The target is a phage-associated protein from Neisseria: MARRHQRGKRTIRPYRQLPVEVIRAPQFRALSGTAVKVLLYLLSQYTGSNNGNLQAGQTEAASAEIGVSSRAVKAAIKELKDTGFITVSRQGGKNRCSLYALTFFAVDDCGGILDIQATHTFTDDWKTAV

The starting design was a 64-residue minibinder: MDFDAEDFAFAARLAQRYYDLYVRRFRRRNDDEDVDVSVDVRVVPRHGDEPVVELSAEVDRYRG

Modelled complex:
């Protein structure tokens, strides 16, 4: 709904859809605040066709966007991996960042750059990571 | 069980955090502009699939 008396530019941001099951999951709601911020940062990169090509490896850029330290970002990534909400789709190295996939969406082909195969459906690893 | 008031409240907080990424970027580029964010949450049924929670927002700029 547009605001009354608005004179400036109004911008409608692209909406995001998340499975109801994920939102309601105790495993999701137990995530730390920083883990949620990092997860949302990854989600903000998702186009609908690039799951597996999501980055948090430019820690300074991610840190600035999220407002937390690089160490906190690294800890959040570990938490997200351990809880099964993300998986490593390509292992990073000295001169390249790791790439991640959200486990509640299917892994996309991403032009063949991933270490894992594209999938037709989500894995939902978070359901079994207890 | 249906998406209850607590579920909506949680999703609204999540939506606010999601769109905070855009507000922070905007404010860094436009220091003296006020920004108002109105988030919305709804449950969207899908044919043959689990329903999804839809997060959306309107971002209004003011010149102060």

The site combined a strand running through target R16 and L18 with a helical face bearing hydrophobic I23, F28 and L40 and charged R24, R29 and E65. The binder paired its second strand with the target's strand and laid its helix across that face. All structures and binding effects here were inferred by computation, not observed. Each variant was compared with the parent sequence, meaning the best design up to that point.

D7E was predicted to bind much more weakly. In the binder's helix, D7 had formed salt bridges with target R24 and R29. Glutamate keeps the charge but is one carbon longer, so reach may have mattered, although the variant gave no reliable structure to check.

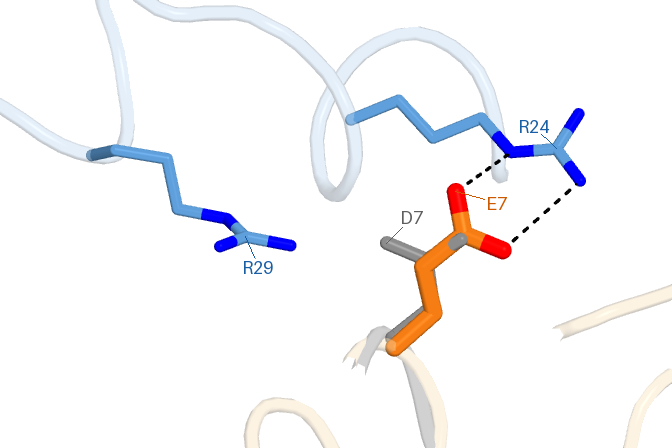
D7E near target R24 and R29, with the old side chain gray, the new one orange and target residues blue. Only one of the repeated predictions is pictured each time, with dashes for its possible hydrogen bonds; some don't hold up in repeat predictions, and the text doesn't count them.

With Y18W+R24Q, the modelled interaction got far weaker. Binder Y18 had hydrogen-bonded to target R16 and rested against L40, L43 and S44, while binder R24 bonded to the backbone of target E65. The mutations removed a hydroxyl and a long cationic side chain together, and the uncertain complex could not separate their effects.

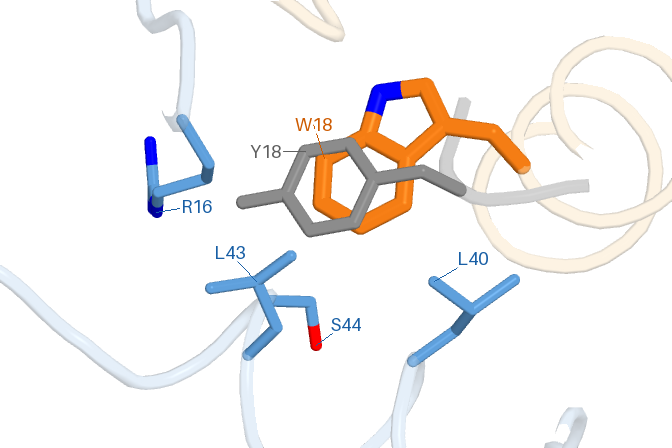
Y18W beside target R16, L40, L43 and S44.

Y22V weakened the modelled interaction. The tyrosine, on the binder's helix, had lain against target R13, whereas valine made no lasting contact, probably because it was too short. Binder L14 and Y18 also lost their packing on target L40.

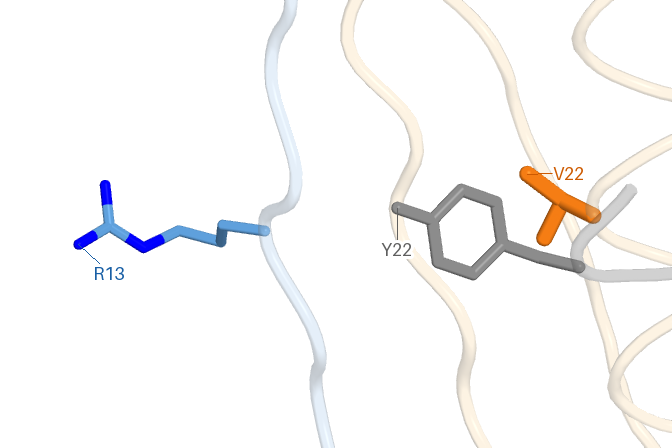
Y22V beside target R13.

For E54Y, predicted binding was much weaker. From the binder's pairing strand, E54 had packed against target Y15 and Q17 and hydrogen-bonded to Q17. A bulky ring may be a poor substitute for that carboxylate, but no dependable binding arrangement emerged.

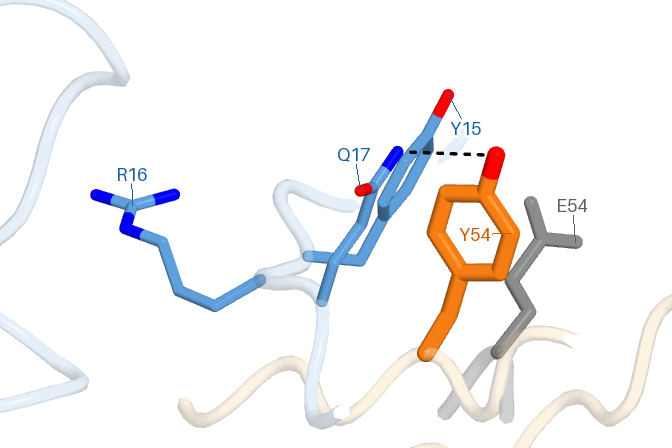
E54Y with target Y15, R16 and Q17.

R28Y was also predicted to bind far more weakly, and its placement was unresolved. Binder R28, late in the helix, had only grazed target E65. Losing a positive charge near that glutamate may have hurt, though so light a contact hardly explains the size of the drop.

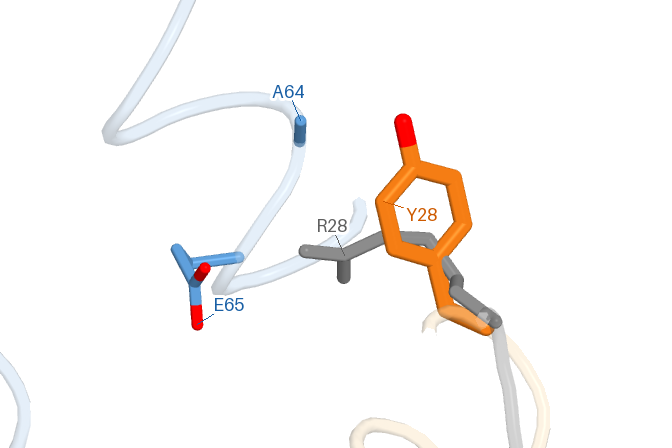
R28Y, overlaid on the earlier pose, near target A64 and E65.

The modelled interaction got weaker with D36E, in the binder's first strand. Neither acid touched the target consistently. Elsewhere, binder Y18 lost its hydrogen bond to target R16 while binder E6 gained a salt bridge to target R29, leaving no clear explanation.

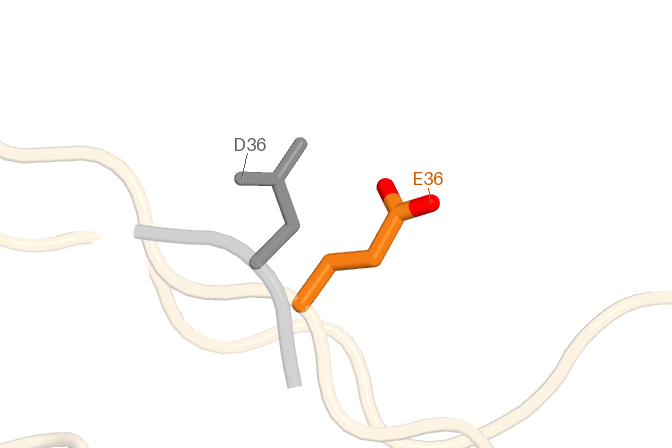
D36E, with the old binder overlaid on the new pose and no target residue close enough to draw.

E58N was predicted to bind more weakly. On the pairing strand, the glutamate had brushed target R10, T11 and I12, and the asparagine packed on R10. Despite that added contact, giving up a negative charge beside an arginine-rich stretch may have been costly.

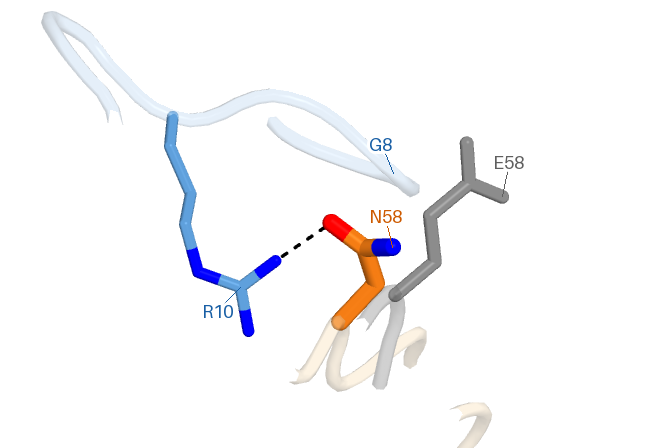
E58N near target G8 and R10, with the old binder overlaid on the new pose.

L55M+S56A made the modelled interaction much weaker. Binder L55 had paired through its backbone with target R16, and binder S56 had sat against target Y15. Side chains can influence how well a strand lies against its partner, but with no trustworthy complex, neither mutation could be singled out.

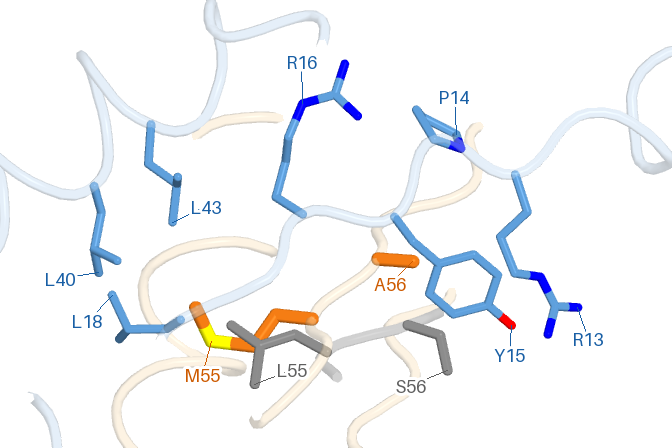
L55M+S56A among target P14, Y15, R16 and L18.

Predicted binding became far weaker with F3A+L14F. Binder F3, in the opening loop, had covered target V20, I23 and R24, and helical L14 had nestled against target F28 and L40. Alanine might have left a gap, or phenylalanine might have crowded its neighbours. The model settled on no clear arrangement.

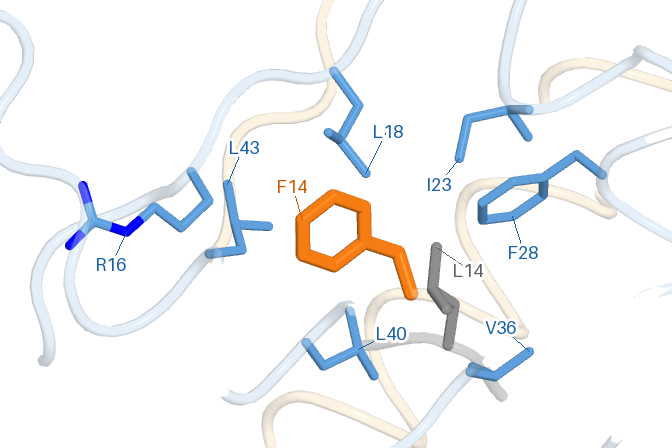
L14F, overlaid on the earlier pose, among target I23, F28 and L40.

L14D was predicted to bind much more weakly, again without a reliable structure. It put a charge where leucine had met target F28 and L40. Burying a carboxylate strips away its water, and these hydrophobic neighbours would offer little in return.

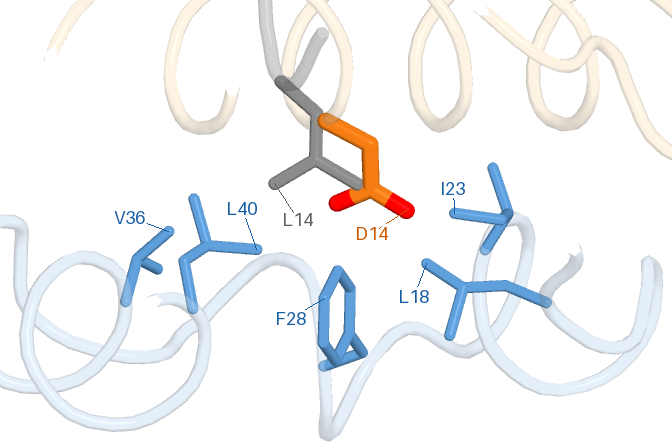
L14D, overlaid on the earlier pose, facing target F28, V36 and L40.

L21I was predicted to bind more tightly. On the binder's helix, leucine had only skimmed target L40, Y41, S44 and E65, whereas isoleucine packed against L40 and Y41. Binder R24 and R25 also settled against target E65, and R25 hydrogen-bonded to target S44. Branching closer to the backbone apparently suited this surface. This variant became the parent sequence.

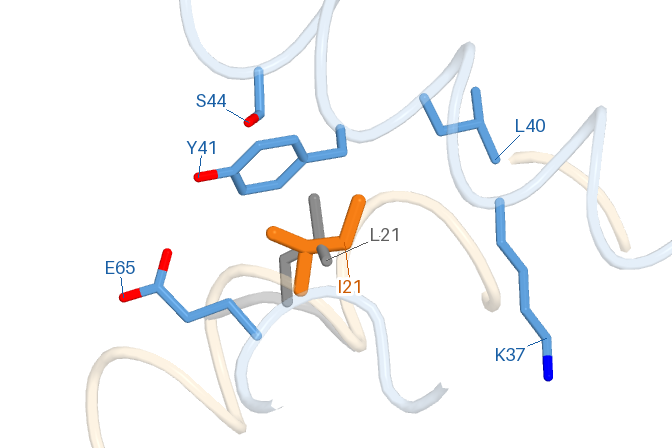
L21I with target L40, Y41, S44 and E65.

Y18W+R63Q left the modelled interaction far weaker. The tryptophan touched target P14, Y15, R16, L40 and S44 but lacked tyrosine's hydrogen bond to R16. Binder position 63, a loop residue previously free of the target, gained backbone pairing with target G8. The pairing strand gained contacts too, but binder Y19 lost its bond to target P14. Both variants containing Y18W fared poorly, which casts suspicion on tryptophan without isolating it.

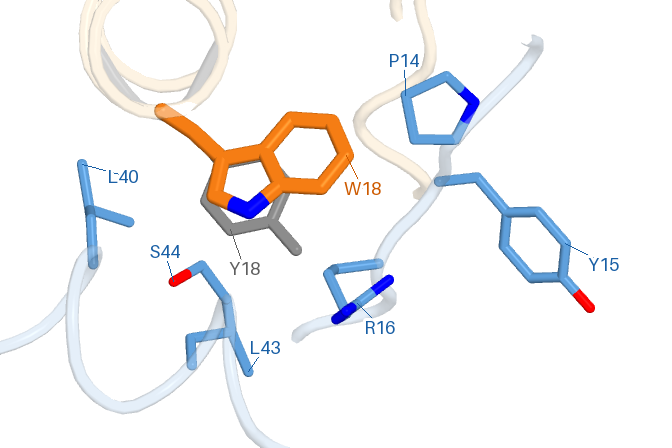
Y18W among target P14, Y15, R16, L40 and S44.

With Y19I, predicted binding was much weaker. Y19 had reached from the binder's helix to pack on target I12 and hydrogen-bond to the backbone of target P14. Isoleucine, shorter and without a hydroxyl, did neither.

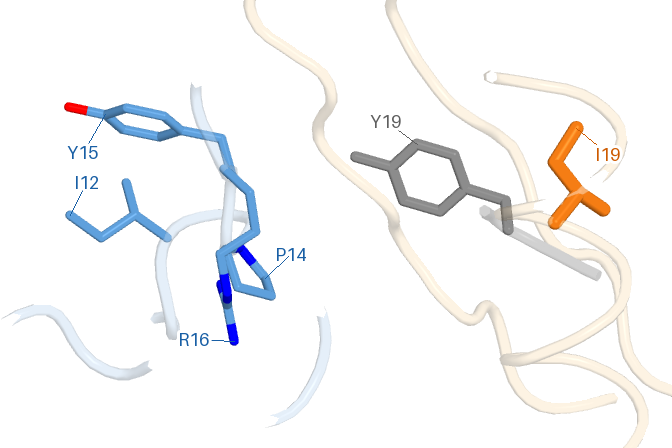
Y19I near target I12 and P14.

The modelled interaction got much weaker with L14I+E54A. Isoleucine retained leucine's contacts with target F28 and L40. Alanine still touched target Y15 but lost both the packing and the hydrogen bond with target Q17. Together with E54Y, this suggests that the glutamate mattered, though the altered shape at binder position 14 may have contributed.

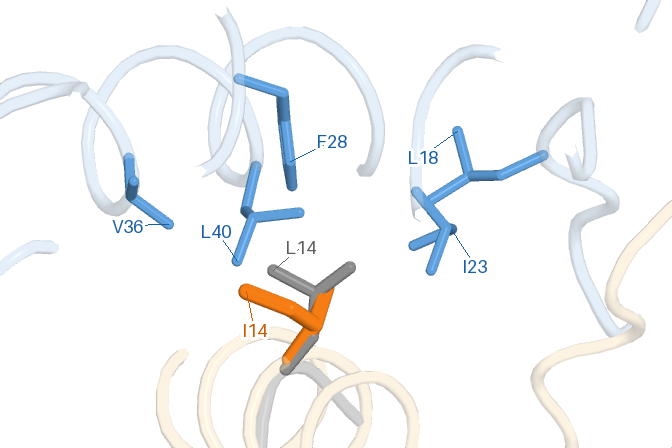
L14I among target I23, F28 and L40.

Y19M was predicted to bind far more weakly. Methionine is longer and more flexible than isoleucine, yet it too made no steady contact with the target. Hydrophobicity alone seemed unable to replace tyrosine's ring and hydroxyl beside target I12 and P14.

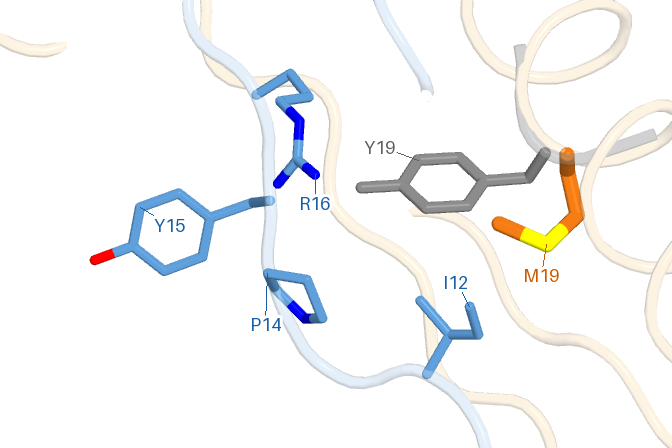
Y19M near target I12 and P14.

R61I made the modelled interaction stronger. Far along the pairing strand, binder R61 had sat close to the like-charged target R10. Isoleucine packed on target R10 and I12 and paired with the backbone of R10, while binder E33 gained a salt bridge to that arginine. Removing repulsion and adding a strand-favoring residue probably both helped. R61I joined L21I in the parent sequence.

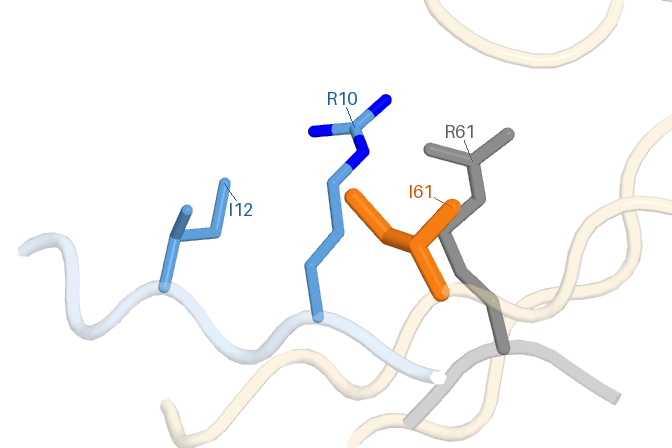
R61I beside target R10 and I12, with the old binder overlaid on the new pose.

R28E was predicted to bind more weakly. In this parent sequence, binder R28 packed on target A61 and formed a salt bridge with target E65. Glutamate replaced that attraction with neighbouring negative charges. As with R28Y, the result was consistent with a preference for positive charge here.

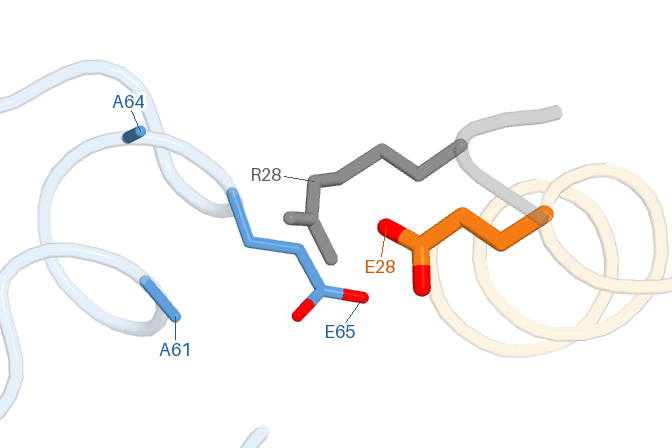
R28E with target A61, A64 and E65.

With E50R+A57L, the modelled interaction got stronger. In a binder loop, E50 had sat near the like-charged target E21. Arginine instead formed salt bridges with target E21 and D124, packed on P19 and F122, and bonded to the backbone of F104, despite lying near target K127. Binder L57 kept alanine's backbone pairing with target P14 and added packing against it. Meanwhile, binder Y18 lost its hydrogen bond to target R16 and its packing on L40 and L43. Either mutation could have driven the gain, and both were kept.

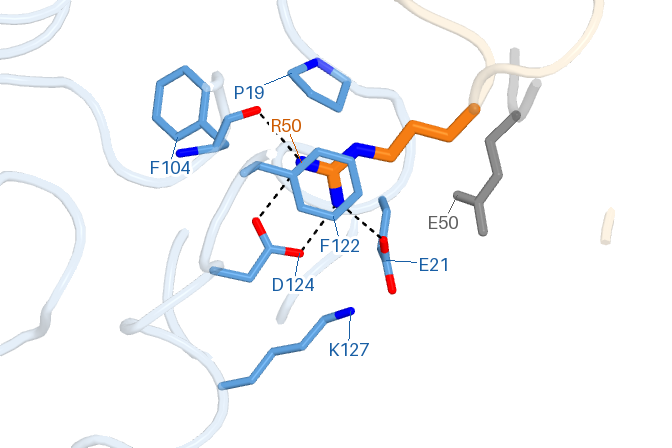
E50R among target P19, E21, F104, F122, D124 and K127.

The best design overall carried L21I+E50R+A57L+R61I and was predicted to bind much more tightly than the starting design, with a confidently modelled interface: MDFDAEDFAFAARLAQRYYDIYVRRFRRRNDDEDVDVSVDVRVVPRHGDRPVVELSLEVDIYRG

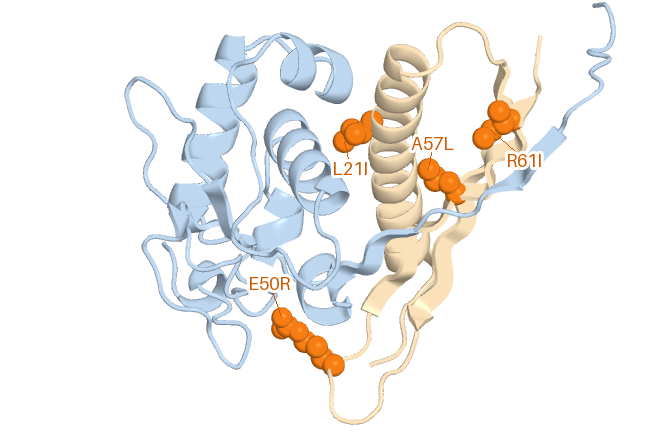
The final complex, with the target pale blue, the binder pale orange and side chains that differ from the start shown as orange spheres.

So what does this target want? The predictions favored a binder strand, spanning positions 51 to 61, that paired with the target's backbone from V20 back to R10. Along it, they favored glutamate at binder position 54 beside target Q17, glutamate at 58 near the target's arginines, and isoleucine at 61. Hydrophobic binder residues F3, F10, L14 and I21 covered the helical face, where shape seemed to matter as well as hydrophobicity. Tyrosines at binder positions 18, 19 and 22 outperformed the replacements tried, although Y18 was never changed alone and Y19 had no steady target contact in the final model.

The predictions also favored matched charges: aspartate at binder position 7 facing target R24 and R29, arginine at 28 facing target E65 and, tested only alongside L57, arginine at 50 facing target E21 and D124. They argued against an acid at binder position 14, unrelieved like charges across the interface, and assuming that a swap as modest as aspartate to glutamate is harmless.